Editing a nanobody against peptidylglycine monooxygenase

The starting design was a 116-residue nanobody modelled against strands and neighbouring loops of a peptidylglycine monooxygenase from Rhabditida.

Target sequence: MFFPTIFLLSLSITYPCLAWFHFGHEDPQQKQQFLPEGVQSTDLRMPSVRIEKNDTYLCTAFPLDADEEHYIVSFEPLANQHQIHHMLLFGCEMPGSDEPAWDCGEMSSSNAGYSRSPVCASQPDIIYAWARGAPKLNLPKGVGFRVGGEANSQFLVLQVHYMHQMKGEDNSGVRLLHTEEPQPRMAGTLLLATDGRMAPKKTV

Starting nanobody: EVKLVESGGGLVQPGGSLRLSCAASGSISNFYQMGWYRQTPGKQRDLVADIDVYDITNYGDSVKGRFTISRDNTKNTVYLQMNSLKPEDTAVYYCYGRPYVSSNYWGQGTQVTVSS

In silico complex, binder last:
Amino acid sequence: MFFPTIFLLSLSITYPCLAWFHFGHEDPQQKQQFLPEGVQSTDLRMPSVRIEKNDTYLCTAFPLDADEEHYIVSFEPLANQHQIHHMLLFGCEMPGSDEPAWDCGEMSSSNAGYSRSPVCASQPDIIYAWARGAPKLNLPKGVGFRVGGEANSQFLVLQVHYMHQMKGEDNSGVRLLHTEEPQPRMAGTLLLATDGRMAPKKTV
Amino acid sequence: EVKLVESGGGLVQPGGSLRLSCAASGSISNFYQMGWYRQTPGKQRDLVADIDVYDITNYGDSVKGRFTISRDNTKNTVYLQMNSLKPEDTAVYYCYGRPYVSSNYWGQGTQVTVSS
Repeated sequence: MFFPTIFLLSLSITYPCLAWFHFGHEDPQQKQQFLPEGVQSTDLRMPSVRIEKNDTYLCTAFPLDADEEHYIVSFEPLANQHQIHHMLLFGCEMPGSDEPAWDCGEMSSSNAGYSRSPVCASQPDIIYAWARGAPKLNLPKGVGFRVGGEANSQFLVLQVHYMHQMKGEDNSGVRLLHTEEPQPRMAGTLLLATDGRMAPKKTV
Repeated sequence: EVKLVESGGGLVQPGGSLRLSCAASGSISNFYQMGWYRQTPGKQRDLVADIDVYDITNYGDSVKGRFTISRDNTKNTVYLQMNSLKPEDTAVYYCYGRPYVSSNYWGQGTQVTVSS
């Protein structure tokens, strides 16, 4: 028999097949199943909202853990590109509403079924912005956006801008990769300041 | 700090059923994900089941079709219904809960023993 060969011949080949199934030297590229050690994934999504008017802005809030800070290292849009114009992620001390979703659009655009409120009860901090067509954002190695714990923000608020009314419900949002490991550099606004290294004037 | 307390473990015959409960000291709506791991002495913890805030469930291969995870937000409790129990299901079962952007919180564990 000969068909011992199935396993022998193909041990290189069956081996590749078994390696596919066992744990393989030739890792099957199962995307989304690979997270680096100590990195977690969290999806922040709209709570199955309905969009009955064009140009609708909806918000939803997610509590942070006041006892532990984490560092966001990646932001991935989870959006239907044909329906979503942009998404923003804010840090808030308190959300503008305690409803599951609310209309956080400016002025005049009211939606039946959603109460109007601002994004945050106080000054919002923008953490992430995505516009239709943009790729996911991986922060540089060693860079993280600090949230939770002693940070002023106690909530994340997702704002989604829908261009058009739509049939059915939407649960678009943002996937965060985050870690408890402190990063050497924190993401934020880089202030590029000239220190005024022009030669000082001879007078004064 | 939130505490997680497991209950419902015990001794059961093969083919029997148990229902584990994990009660949280606070609202479980603050957890992005809750679930169960199990551990036998000398082995790594294995995923049994988890459920996220979007009701997406995930099961370990050895328990699919036999175990069901559910949650009750009004009781701040997550349940694991275990049916058709086998001796191989004998382990300490740990509840866990993960806040949105945070590390896991763990219970102390409850023993499940499946034996004639």

Nothing was measured: the structures were predicted, and each effect on binding reflects a computed assessment of the interface. Numbering runs sequentially along each chain, with no antibody scheme.

The nanobody's Tyr32 in CDR1 and Tyr54 in CDR2 lay along the target strand spanning Gln40 to Arg45. In CDR3, Arg98 hydrogen-bonded to that strand, Tyr100 and Val101 covered a largely hydrophobic patch, and Ser102, Ser103 and Tyr105 met acidic target residues.

The first mutant changed valine 101 to glutamine, and predicted affinity decreased sharply. The valine had nestled against target Leu64, His70, Val147 and His178. The mutant could not be placed reliably, perhaps because a longer, polar side chain fits that site poorly.

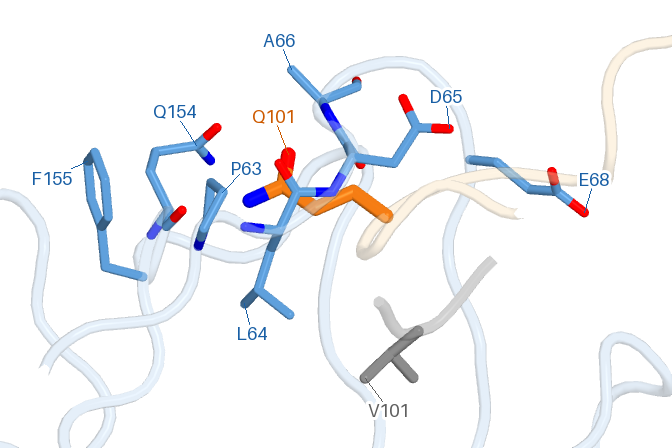
Valine 101 (gray) to glutamine (orange), overlaid on the earlier pose near target Leu64, Asp65 and Glu68 (blue). Dashes in these pictures mark polar contacts in a single prediction; only those that persist from model to model count as bonds in the text.

Combining asparagine 30 to arginine, tyrosine 32 to glycine and serine 103 to asparagine was computed to be very unfavorable. Arg30 in CDR1 formed a salt bridge with target Asp67, but Gly32 lost the tyrosine's hold on target Thr42 and Asp43, Asn103 no longer bonded to target His70, and the nanobody shifted.

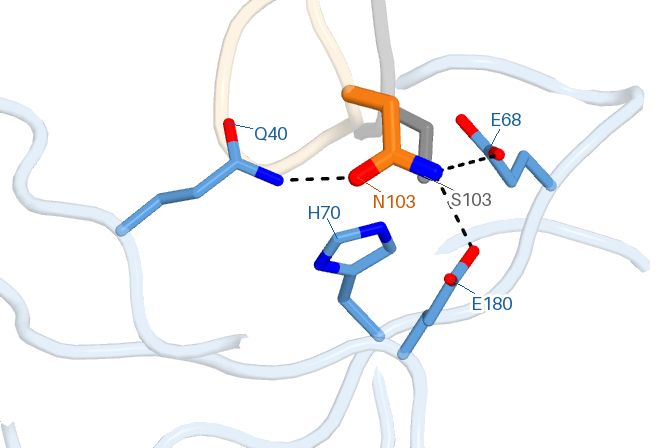
Serine 103 to asparagine, with target Gln40, Glu68, His70 and Glu180.

Tyrosine 32 to glycine, arginine 98 to lysine and proline 99 to methionine were together predicted to impair binding severely. Met99 added packing against target Pro63, but Lys98 lacked the arginine's hydrogen bonds to target Gln40 and His178. The pose moved, and nanobody positions 32 and 54 both lost their bonds to the strand's backbone.

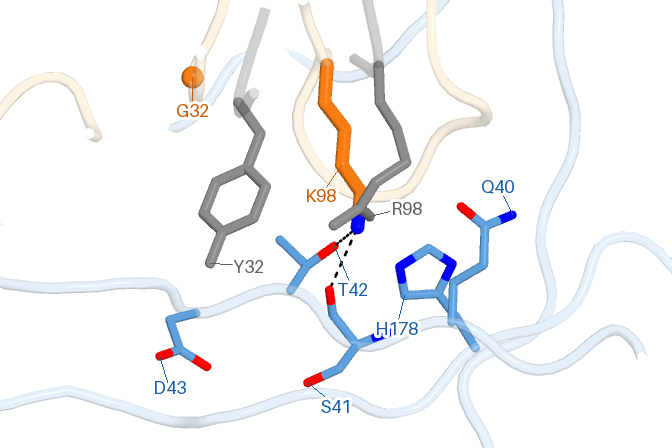
Arginine 98 to lysine and tyrosine 32 to glycine, with target Gln40 to Asp43 and His178.

With asparagine 30 to arginine, aspartate 55 to glycine and tyrosine 105 to histidine, predicted affinity increased. Arg30 made a salt bridge to target Asp65, while His105 only grazed that residue, and position 55 in CDR2 had no stable contact before or after. A more positive binder may suit this acidic surface, though no edit was isolated. All three were carried forward as the best design so far.

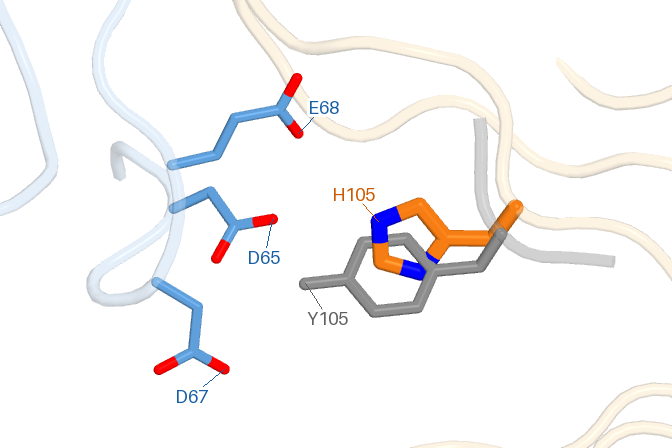
Tyrosine 105 to histidine, with target Asp65, Asp67 and Glu68.

On that background, tyrosine 32 to glutamate with tyrosine 54 to arginine was computed to be unfavorable. Glu32 only brushed target Thr42, and Arg54 gave up the packing and backbone bonds at target Asp43 and Arg45. The nanobody moved, loosening its Arg98 from the strand too.

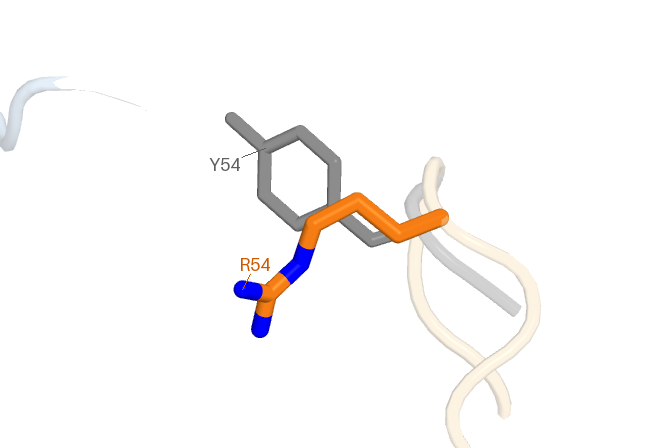
Tyrosine 54 to arginine, with the old binder overlaid on the new pose.

Phenylalanine 31 to tyrosine with isoleucine 56 to serine was predicted to improve binding. Neither position, in CDR1 and CDR2 respectively, engaged the target consistently before or after, so the contacts do not explain the gain. Both edits joined the best design so far.

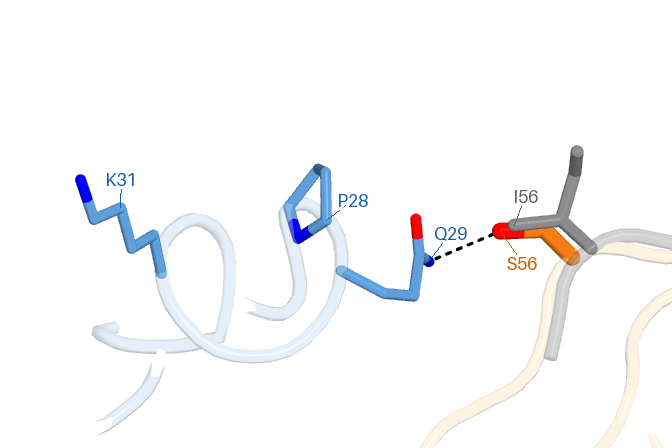
Isoleucine 56 to serine, with target Pro28, Gln29 and Lys31.

Changing tyrosine 54 to glutamate and arginine 98 to histidine greatly decreased predicted affinity. Both original residues had bonded to the strand's backbone, and no dependable pose emerged without them. Glutamate may be repelled by target Asp43, and histidine lacks arginine's reach.

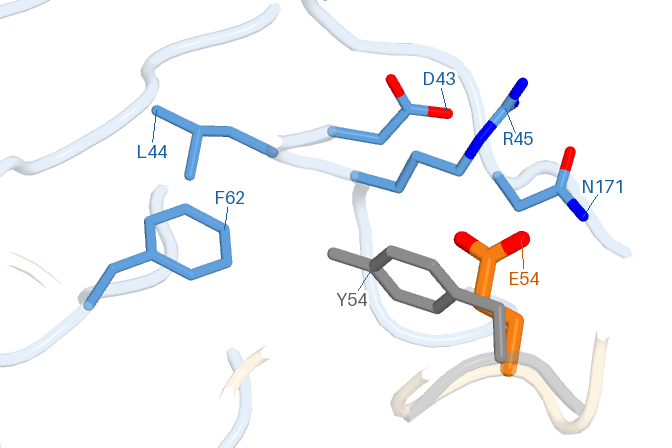
Tyrosine 54 to glutamate, overlaid on the earlier pose near target Asp43, Leu44 and Arg45.

Tyrosine 32 to glycine, on its own, was computed to be strongly unfavorable. Its contacts with target Thr42 and Asp43 vanished. The nanobody's Tyr54 also lost target Asp43, and its Arg98 lost target His178, suggesting that one ring helps seat the neighbouring loops.

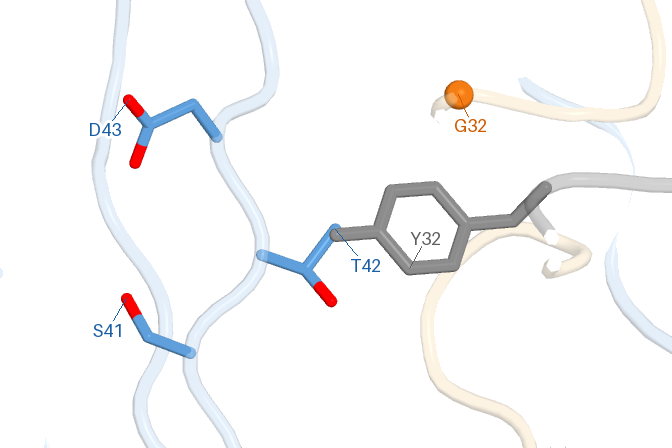
Tyrosine 32 to glycine, with target Ser41, Thr42 and Asp43.

A mutant carrying tyrosine 54 to lysine, arginine 98 to glutamine and serine 102 to tyrosine was predicted to impair binding greatly. It replaced two strand-binding residues and put a bulky ring where a small hydroxyl had bonded to target Glu68. Its placement was too uncertain to reveal new contacts.

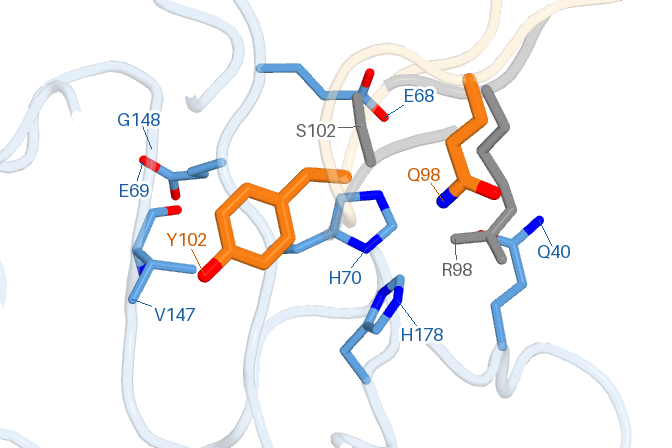
Serine 102 to tyrosine and arginine 98 to glutamine, overlaid on the earlier pose near target Gln40, Glu68, His70 and His178.

After tyrosine 32 to histidine, asparagine 58 to lysine and arginine 98 to asparagine, predicted affinity decreased steeply. His32 barely reached target Thr42, and Asn98, probably too short, kept none of the arginine's hydrogen bonds. Lys58 in CDR2 lost only a glancing contact with target Gln29 and Gln30.

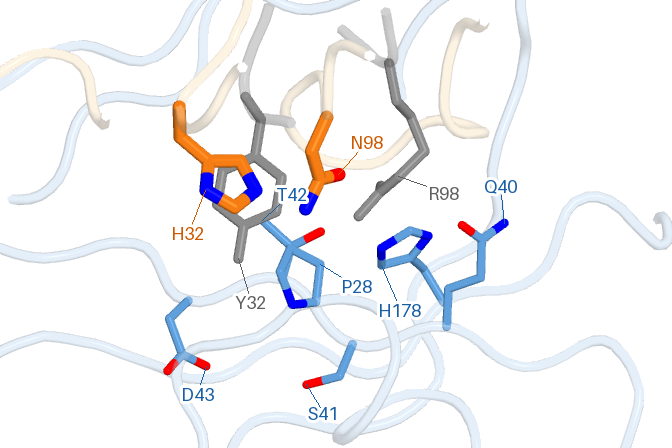
Arginine 98 to asparagine and tyrosine 32 to histidine, with target Gln40 to Asp43 and His178.

Tyrosine 32 to glutamate, valine 53 to serine and histidine 105 to tyrosine were computed to be unfavorable as a set. Tyr105 added packing against target Asp65, and position 53 stayed out of steady contact. Glu32 kept the backbone bond to target Asp43, but neither it nor the nanobody's Tyr54 still packed there, hinting that the bond cannot substitute for the ring.

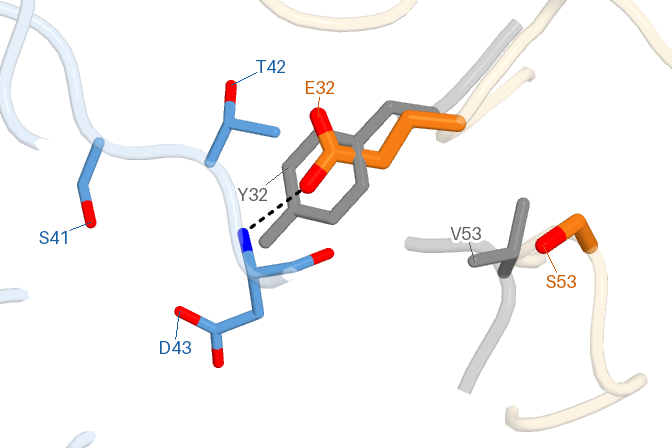
Tyrosine 32 to glutamate and valine 53 to serine, with target Ser41, Thr42 and Asp43.

Valine 101 to tyrosine was predicted to impair binding severely. The valine had fitted among target Thr42, Leu64, Val147 and His178, and the mutant found no convincing pose. Taken with the glutamine result, this suggests a site with room for only a compact, nonpolar side chain.

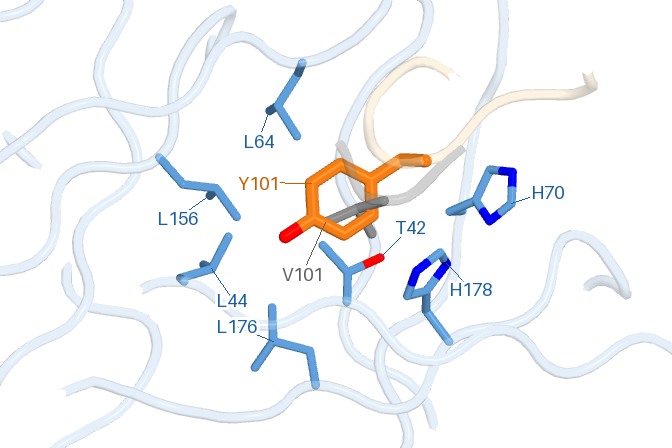
Valine 101 to tyrosine, with target Thr42, Leu64, His70 and His178.

Pairing arginine 30 to tyrosine with tyrosine 32 to isoleucine brought a large decrease in predicted affinity. Tyr30 rested on target Pro63, but Ile32 only skimmed target Thr42 and Asp43, and the pose changed. Hydrophobic bulk alone seemed insufficient at position 32.

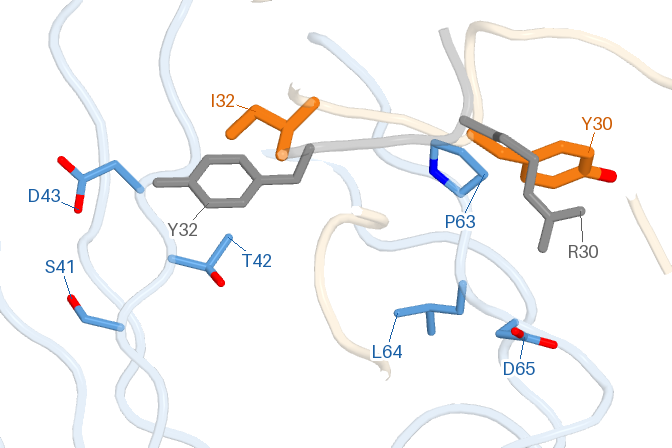
Tyrosine 32 to isoleucine and arginine 30 to tyrosine, with target Thr42, Asp43, Pro63 and Asp65.

Histidine 105 to tyrosine, alone, increased predicted affinity. The restored tyrosine bonded to target Asp65, as the histidine by then did, and its larger ring also packed there. In CDR1, Ile28 gained contact with target Asp65, while Arg30 lay against target Pro63 and bonded to the backbone of target Ala61. This became the best design so far, suggesting that the earlier gain with histidine came from its companion edits.

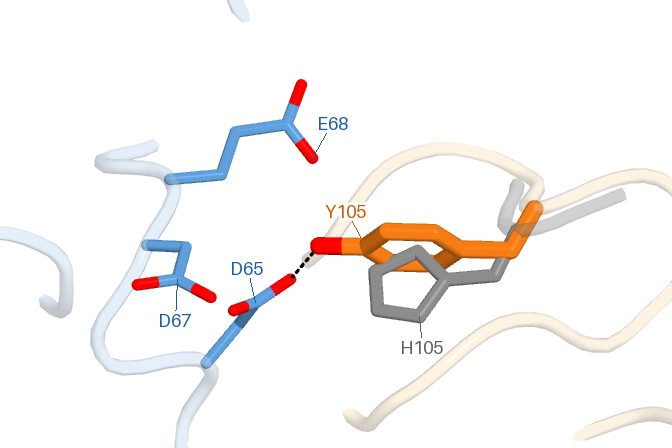
Histidine 105 to tyrosine, with target Asp65, Asp67 and Glu68.

Arginine 30 to methionine with tyrosine 32 to serine was computed to be highly unfavorable. Met30 traded target Ala61 and Pro63 for Asp65, Ser32 lost touch with the strand, and the nanobody shifted. A hydroxyl without the ring probably cannot span the gap.

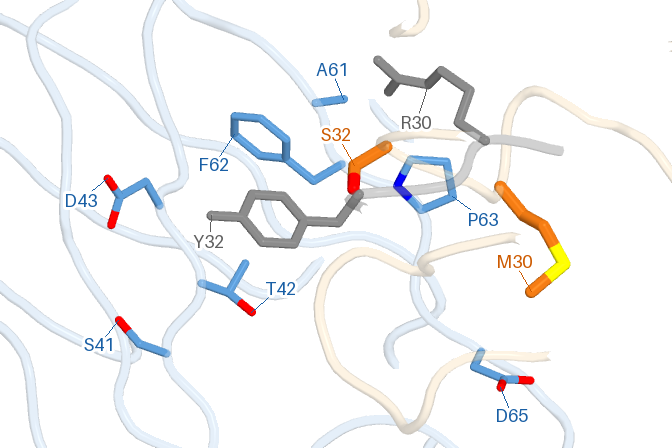
Arginine 30 to methionine and tyrosine 32 to serine, with target Thr42, Asp43, Ala61, Pro63 and Asp65.

For arginine 30 to serine with serine 102 to threonine, predicted affinity decreased. Ser30 still touched target Pro63 but lost the bond to target Ala61. Thr102 leaned on target Asp65 without the serine's hydrogen bonds to it and to target Glu68, so even an added methyl may matter here.

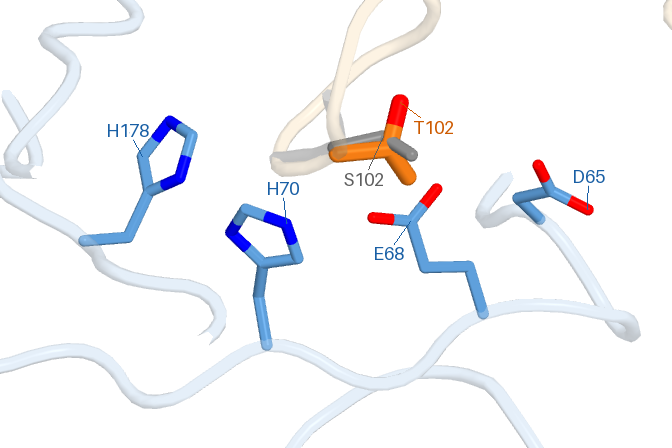
Serine 102 to threonine, with target Asp65, Glu68, His70 and His178.

Tyrosine 54 to glycine with tyrosine 100 to isoleucine was predicted to impair binding greatly. The edits removed one ring from target Asp43 and Arg45 and another from target Thr42, Leu44, Phe62 and Pro63. No trustworthy pose remained, plausibly because so much packing surface was gone.

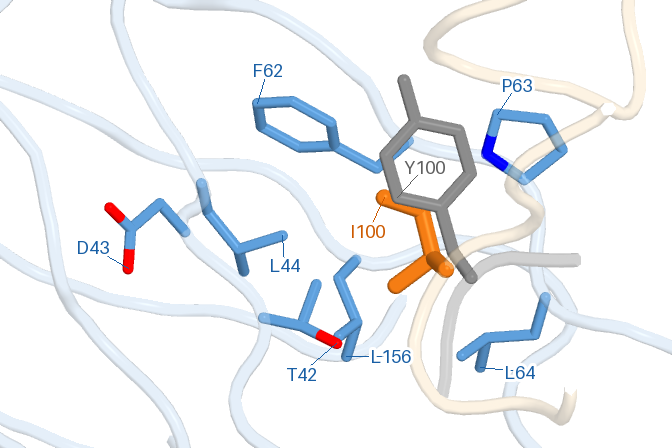
Tyrosine 100 to isoleucine, with target Thr42, Leu44, Phe62 and Pro63.

The best design overall carried asparagine 30 to arginine, phenylalanine 31 to tyrosine, aspartate 55 to glycine and isoleucine 56 to serine, with Tyr105 restored. Its interface was confidently modelled, and its predicted binding was far better than at the start.

Final nanobody: EVKLVESGGGLVQPGGSLRLSCAASGSISRYYQMGWYRQTPGKQRDLVADIDVYGSTNYGDSVKGRFTISRDNTKNTVYLQMNSLKPEDTAVYYCYGRPYVSSNYWGQGTQVTVSS

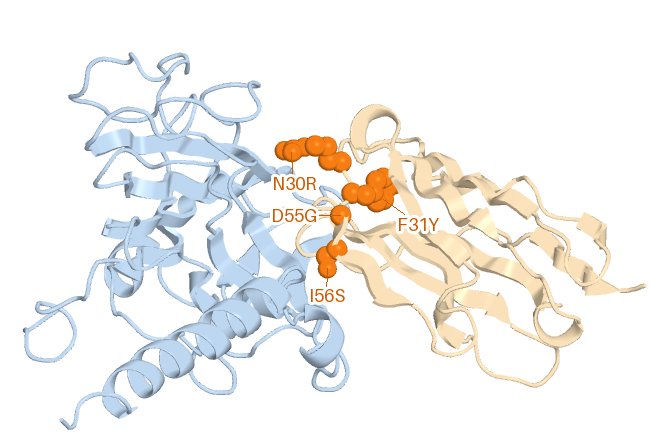
The final complex, with the target pale blue, the nanobody pale orange and side chains that differ from the start as orange spheres.

The predictions favor a binder that holds the target's Gln40 to Arg45 strand with Tyr32, Tyr54 and Arg98, long side chains that both pack and hydrogen-bond. The evidence is firmest for Tyr32, since the other two were only changed in combinations. At the hydrophobic patch, they favor the binder's broad Tyr100 ring beside a compact Val101. Toward the target's acidic residues, they favor small hydroxyls at binder positions 102 and 103 and tyrosine over histidine at 105, with arginine nearby at 30. Avoid larger or polar residues at 101, replacing the strand-binding tyrosines and shortening Arg98. The predicted gains came from edits around this core that left its residues in place.